Designing a nanobody against Baseplate protein X

An arginine on a helix of Baseplate protein X marks this binding site, which extends across tyrosines and aliphatic side chains onto neighboring strands.

Target: MTIYISKEGDQIDDIAYRYYNGMPGAYEAVLKANRGLSSRPHPLEAGVEIQLPPLEPPAETQEINLWD

Starting nanobody: QLQLQESGPGLVKPSETLSLTCTVSGGSVSSRDYAWGWIRQPPGKGLEWIGHIFGGTDKDYNPSLENRVTISVDTSKNQFSLKLSSVTAADTAVYYCAREIYIDDSYDLPFIDYRGQGTLVTVSS

In silico complex, binder last:
């Protein structure tokens, strides 16, 4: 899993947009993977670890869900 | 699968040099696609980027540490190393080696896609 270490003044939505090349759901995926990140002061201070999860593939057959 | 493993002394005396090595397996430390870096986390604090080496020769260090930091590569052993001179108790931290990726030229590193398990280094008499 890729991580990003924040710089002073970083914004989570900008980080997500740039890393995921504007894919829909990127910001929400980042917040979901990083408990408490949404409640931190914005913009971010330096030194915050941000997990950057892989996004779920769109439009993939969900037959594999039957067995999960 | 790429793996990174830190090695080095867990205890360093004040004023001496902290020296750590990262062994890379499942990839090449000489790859032009990546930077090889060090980060640390003092107890109860956030992560601090220390620096990286890119392309075997291009070094970039955290300005707050740059006068004490040397990062080097040994391609024959597929390793890269950190030396931090003149340590004090403030340098006590868990140290991680990392592989950094470059997303595009308008963004600064570090985006880190692999990190070692970490090794605690304590600076104490």
């Amino acid at each position: 899993m890729t991580i990003y270490i924040s710089k002073e003044g970083d914004q989570i939505d900008d980080i997500a947009y740039r890393y995921y090349n504007g894919m829909p759901g990127a910001y929400e995926a980042v917040l979901k993977a990083n408990r408490g990140l949404s409640s931190r002061p914005h913009p971010l201070e330096a030194g915050v670890e941000i997990q950057l999860p892989p996004l779920e593939p769109p439009a993939e057959t969900q037959e594999i869900n039957l067995w999960d | 699968q790429l793996q990174l493993q830190e090695s080095g002394p867990g205890l360093v005396k004040p004023s001496e040099t902290l020296s750590l090595t990262c062994t890379v397996s499942g990839g090449s430390v000489s790859s032009r696609d990546y930077a090889w870096g060090w980060i640390r986390q003092p107890p109860g604090k956030g992560l601090e980027w220390i620096g990286h080496i890119f392309g075997g020769t291009d070094k970039d260090y955290n300005p707050s540490l740059e006068n004490r930091v040397t990062i080097s590569v040994d391609t024959s052993k597929n390793q890269f190393s950190l030396k931090l001179s003149s340590v004090t108790a403030a340098d006590t931290a868990v140290y991680y080696c990392a592989r950094e990726i470059y997303i595009d030229d308008s963004y600064d590193l570090p985006f880190i896609d692999y990190r070692g398990q970490g090794t605690l280094v304590t600076v104490s008499s």

Every structure and binding outcome here is computed, not measured. Numbering is sequential along each chain, not by an antibody scheme.

That arginine, target Arg18, starts in a salt bridge with binder Asp104. Binder framework residues meet the target's strands, and all mutations below lie in the binder's CDR3 loop. The baseline is the best design so far.

1. Problem: Binder Asp113 only grazes target Met1 and Thr2. Should D113F be prioritized? Solution: No, predicted binding falls sharply. The complex cannot be reliably modelled, and aspartate's sparse contacts do not explain why.

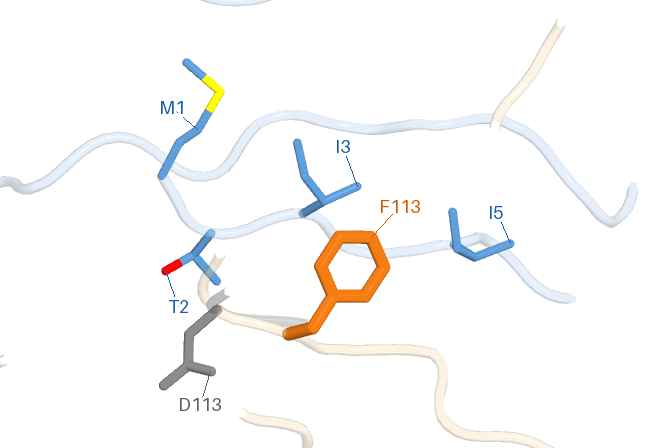
D113F, with the old side chain gray, the new one orange, and target Met1, Thr2, Ile3 and Ile5 blue. These views use one predicted model apiece and draw its polar contacts as dashes; only those that persist from model to model count as bonds in the text.

2. Problem: Binder Ile112 lies against target Ile3 and Ile5, sharing a backbone hydrogen bond with Ile3. Could I112L tighten the hold? Solution: No, the modelled hold stays similar, and the baseline stands. Leucine loses packing against Ile3 but keeps Ile5 and the hydrogen bond, which may suffice.

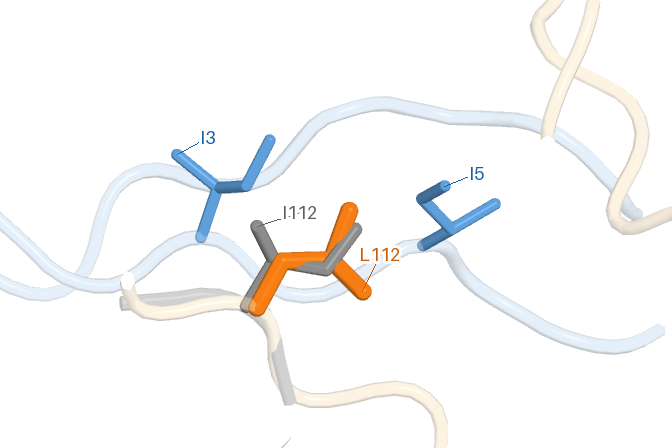
I112L beside target Ile3 and Ile5.

3. Problem: Binder Ile103 rests on target Tyr19, while Pro110 brushes target Tyr4. Is I103Q with P110A an upgrade? Solution: Yes, a predicted upgrade, and the new baseline. Gln103 keeps the packing and hydrogen-bonds to Tyr19's backbone, Ala110 still brushes Tyr4, and binder Arg115 loses its salt bridge to target Glu49. Either the new bond or a freer loop backbone could be responsible.

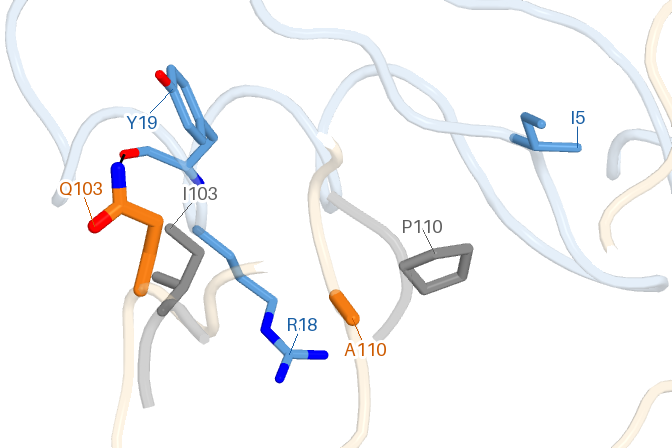
I103Q and P110A with target Ile5, Arg18 and Tyr19.

4. Problem: Binder Asp113 now skims only target Thr2. True or false: D113L changes binding very little. Solution: False; computed binding deteriorates greatly, although leucine packs against Thr2. Perhaps aspartate supports the loop's shape, something these contacts cannot show.

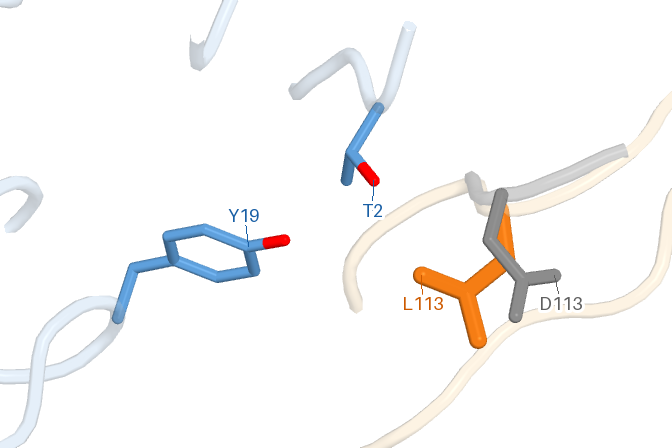
D113L with target Thr2 and Tyr19.

5. Problem: Binder Leu109 contacts target Tyr4 and Arg18, and Ala110 grazes that tyrosine. Does L109F with A110P deserve priority? Solution: No, predicted binding falls. Phe109 adds target Ile15 and Pro110 still grazes Tyr4, but binder Asp108 loses a salt bridge to Arg18. That loss may matter, and either mutation could cause it.

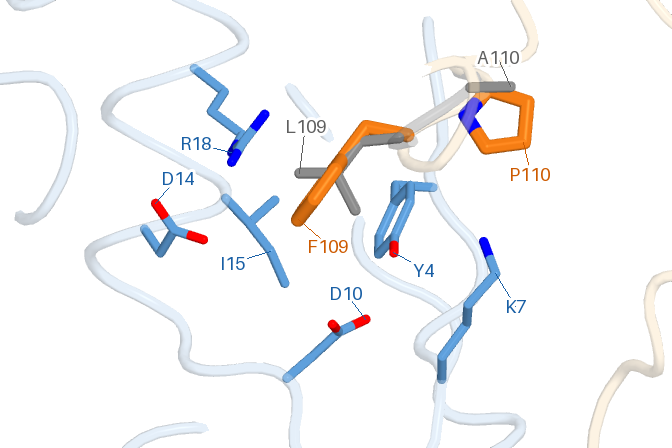
L109F and A110P with target Tyr4, Ile15 and Arg18.

6. Problem: Binder Gln103 touches and hydrogen-bonds to target Tyr19, while Leu109 meets target Tyr4 and Arg18. Could Q103P with L109F grip more tightly? Solution: No, the expected hold stays similar, so neither is kept. Pro103 packs against Arg18 instead of Tyr19, binder Phe109 and Phe111 both gain target Ile15, and binder Asp108 loses a backbone hydrogen bond to target Lys7. Gains and losses may cancel.

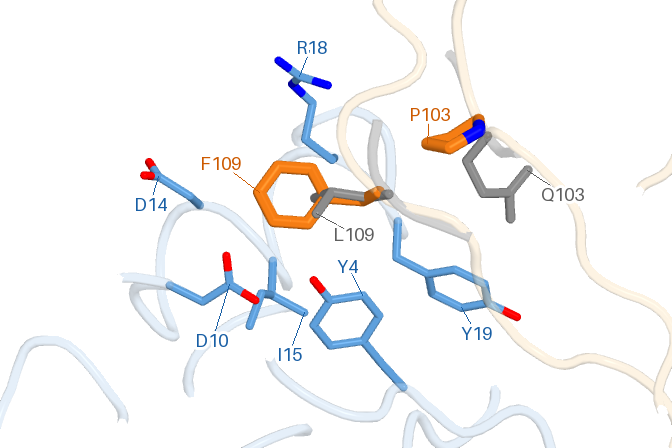
Q103P and L109F with target Tyr4, Ile15, Arg18 and Tyr19.

7. Problem: Binder Phe111 nestles among target Tyr4, Tyr19 and Leu52. Is F111L an upgrade? Solution: No, it is a large predicted downgrade, with no dependable bound arrangement. Leucine is hydrophobic but probably cannot replace a broad, flat ring among tyrosines.

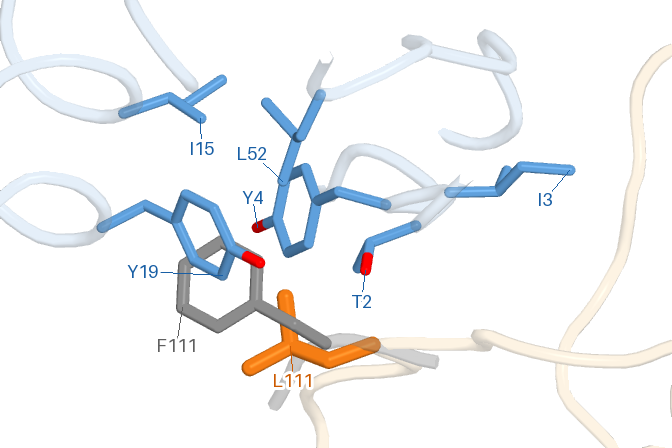
F111L among target Tyr4, Ile15, Tyr19 and Leu52.

8. Problem: True or false: F111M, replacing the same ring against target Tyr4, Tyr19 and Leu52, hardly changes binding. Solution: False; modelled binding deteriorates severely, and the binder's placement is again uncertain. Flexibility apparently cannot make up for aromatic shape.

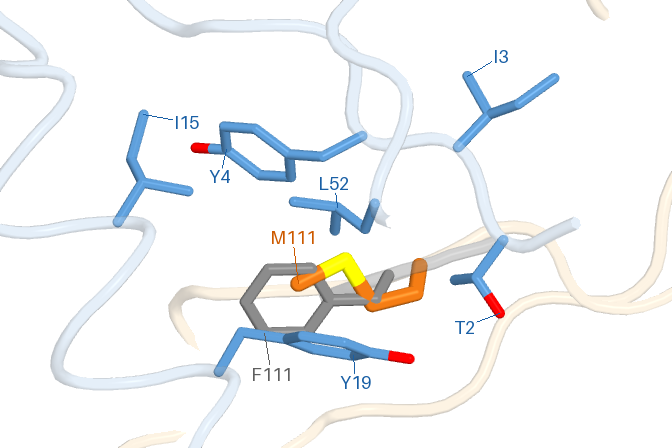
F111M among target Tyr4, Ile15, Tyr19 and Leu52.

9. Problem: Binder Ser106 hydrogen-bonds to target Arg18. Should S106K be prioritized? Solution: No, computed binding falls. Lysine packs against Arg18 and hydrogen-bonds to its backbone and to target Asn21, but binder Asp104 loses its salt bridge and Gln103 its packing against target Tyr19. A long cation beside arginine plausibly disrupts more than it adds.

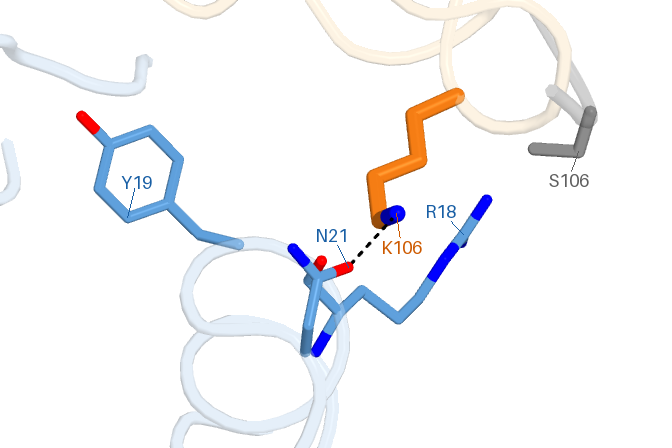
S106K near target Arg18, Tyr19 and Asn21, with the old binder laid onto the new pose.

10. Problem: Binder Gln103 rests on target Tyr19 and bonds to its backbone. Could Q103P alone tighten the hold? Solution: No, the predicted hold stays similar, and the baseline stands. Proline again trades Tyr19 for target Arg18, while binder Phe111 gains target Ile15. The resemblance to step 6 suggests that L109F is roughly neutral, casting suspicion on A110P in step 5.

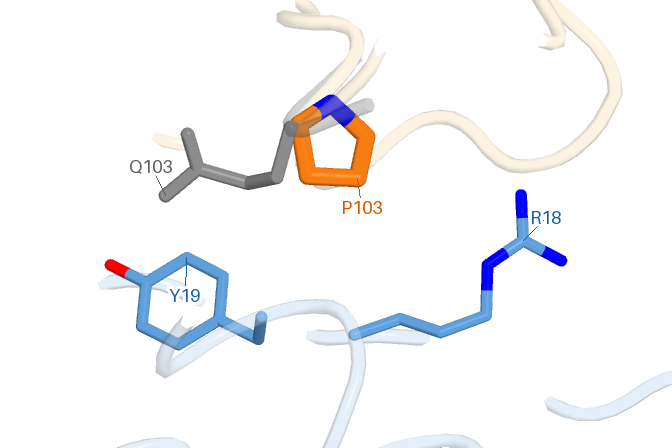
Q103P beside target Arg18 and Tyr19.

11. Problem: Binder Phe111 contacts target Tyr4, Tyr19 and Leu52, while Asp113 skims target Thr2. Is F111I with D113Y an upgrade? Solution: No, it is a steep computed downgrade, yielding no trustworthy complex. Both positions are sensitive on their own, so either mutation could be responsible.

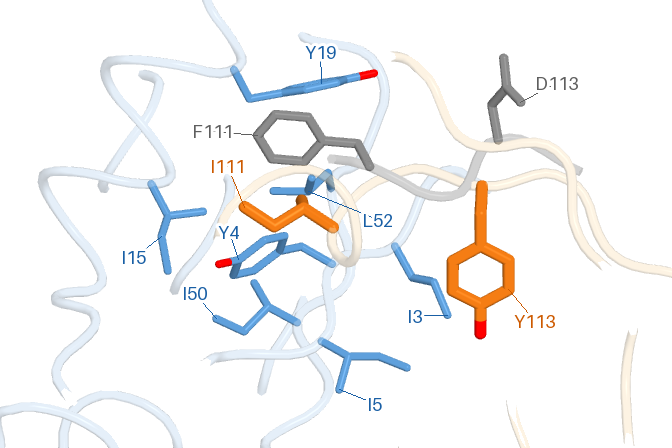
F111I and D113Y laid onto the earlier design's pose, near target Tyr4, Ile5, Tyr19 and Leu52.

12. Problem: Binder Gln103 still packs against and hydrogen-bonds to target Tyr19. True or false: Q103V makes little difference. Solution: False; predicted binding improves, and this becomes the baseline. Valine keeps the packing without the bond, binder Phe111 gains target Ile15, and binder Ser106 loses its bond to target Arg18. Proline also allows the Ile15 contact, so valine's advantage may lie in retaining Tyr19 as well.

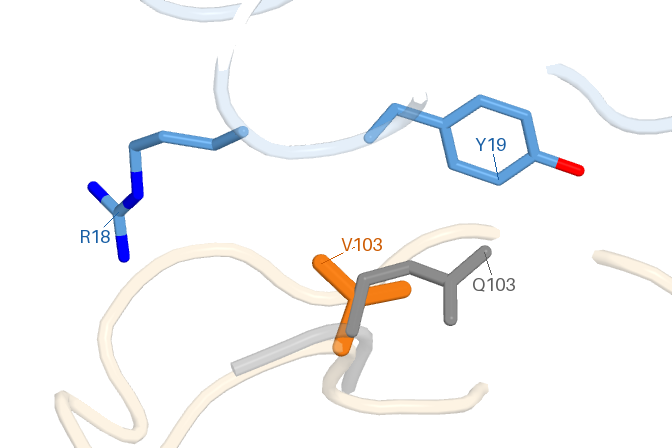
Q103V beside target Arg18 and Tyr19.

13. Problem: Binder Leu109 leans on target Tyr4 and Arg18, and Asp113 brushes target Thr2. Does L109Y with D113G merit priority? Solution: No, expected binding drops sharply, and no reliable placement emerges. Earlier steps make losing aspartate the likelier cause, but tyrosine is not tested alone.

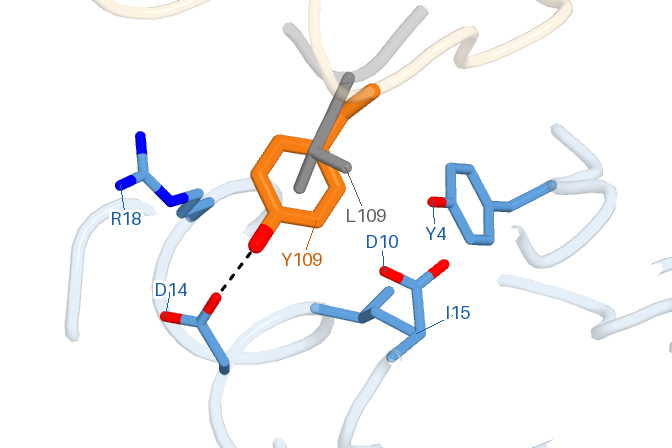
L109Y with target Tyr4, Asp10, Asp14, Ile15 and Arg18.

14. Problem: Binder Val103 touches target Tyr19, and Asp104 pairs with target Arg18. Could V103I with D104G tighten the hold? Solution: No, the modelled hold loosens. Isoleucine keeps Tyr19, glycine makes no lasting contact, and binder Phe111 loses target Ile15. The missing salt bridge is a plausible cause, though isoleucine's extra bulk may contribute.

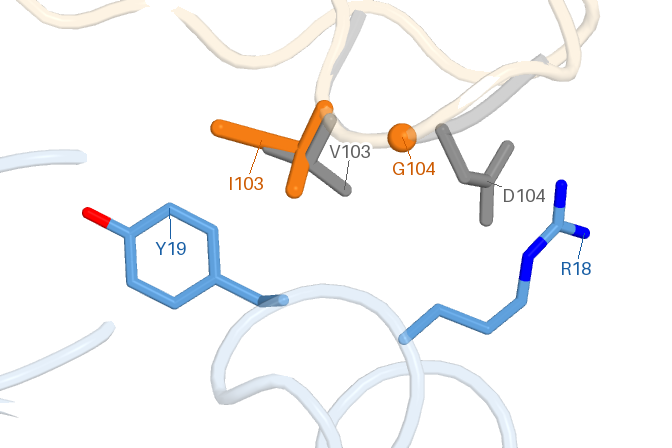
V103I and D104G beside target Arg18 and Tyr19.

15. Problem: Binder Leu109 sits against target Tyr4 and Arg18. Is L109M an upgrade? Solution: Yes, a predicted upgrade, carried forward as the baseline. Methionine keeps both contacts and adds target Ile15. Phenylalanine reaches the same residues without evident benefit, so a flexible, unbranched chain probably fits better.

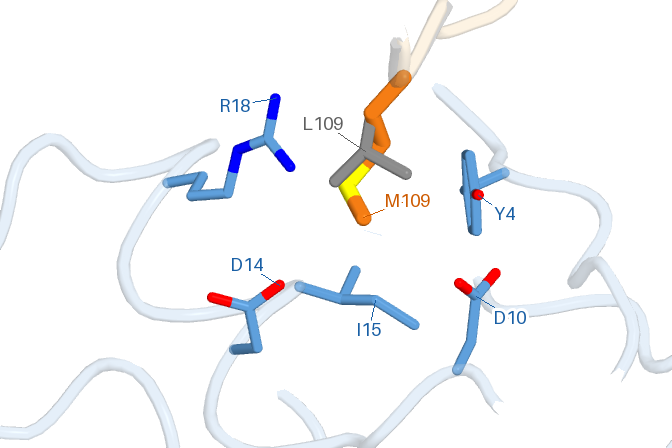
L109M with target Tyr4, Asp10, Asp14, Ile15 and Arg18.

16. Problem: Binder Ile112 covers target Ile3 and Ile5 and bonds to Ile3's backbone. True or false: I112F changes binding very little. Solution: False; computed binding deteriorates. Those contacts persist and binder Ser106 regains its bond to target Arg18, so contacts do not explain the decline. The ring may be too bulky against this strand.

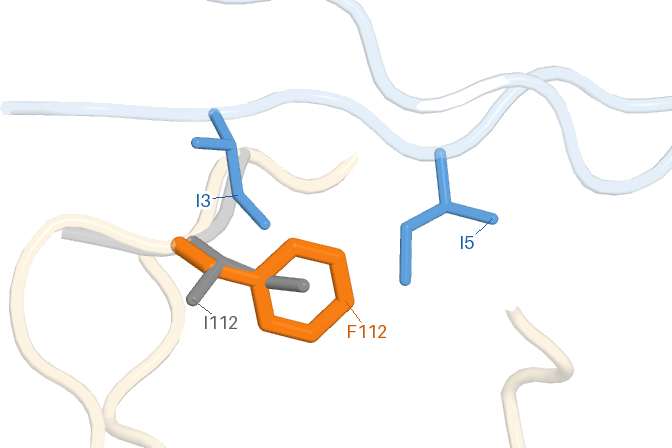
I112F beside target Ile3 and Ile5.

The best design comes from step 15 and differs from the start by I103V, L109M and P110A. It is predicted to bind far better than the start, with a confidently modelled interface.

Final nanobody: QLQLQESGPGLVKPSETLSLTCTVSGGSVSSRDYAWGWIRQPPGKGLEWIGHIFGGTDKDYNPSLENRVTISVDTSKNQFSLKLSSVTAADTAVYYCAREIYVDDSYDMAFIDYRGQGTLVTVSS

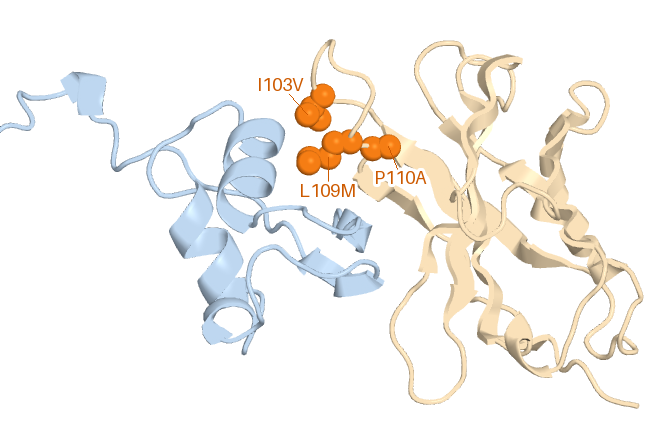
The final complex, with the target pale blue, the binder pale orange, and side chains that differ from the start as orange spheres.

The predictions favor a hydrophobic core built around binder Phe111, whose ring meets target Tyr4, Ile15, Tyr19 and Leu52. Around it, they prefer compact Val103 against target Tyr19, flexible Met109 across target Tyr4, Ile15 and Arg18, and tentatively alanine over proline at binder position 110. Position 112 suits isoleucine or leucine, with its backbone bonded to target Ile3. Binder framework residues Ile39 and Leu47 cover target Ile5, while the binder's acidic Asp104 and Asp108 pair with target Arg18.

The predictions also favor keeping binder Asp113 despite its scant contact. They argue against leucine or methionine at 111, phenylalanine at 112, lysine at 106, and changes that break the salt bridges to target Arg18.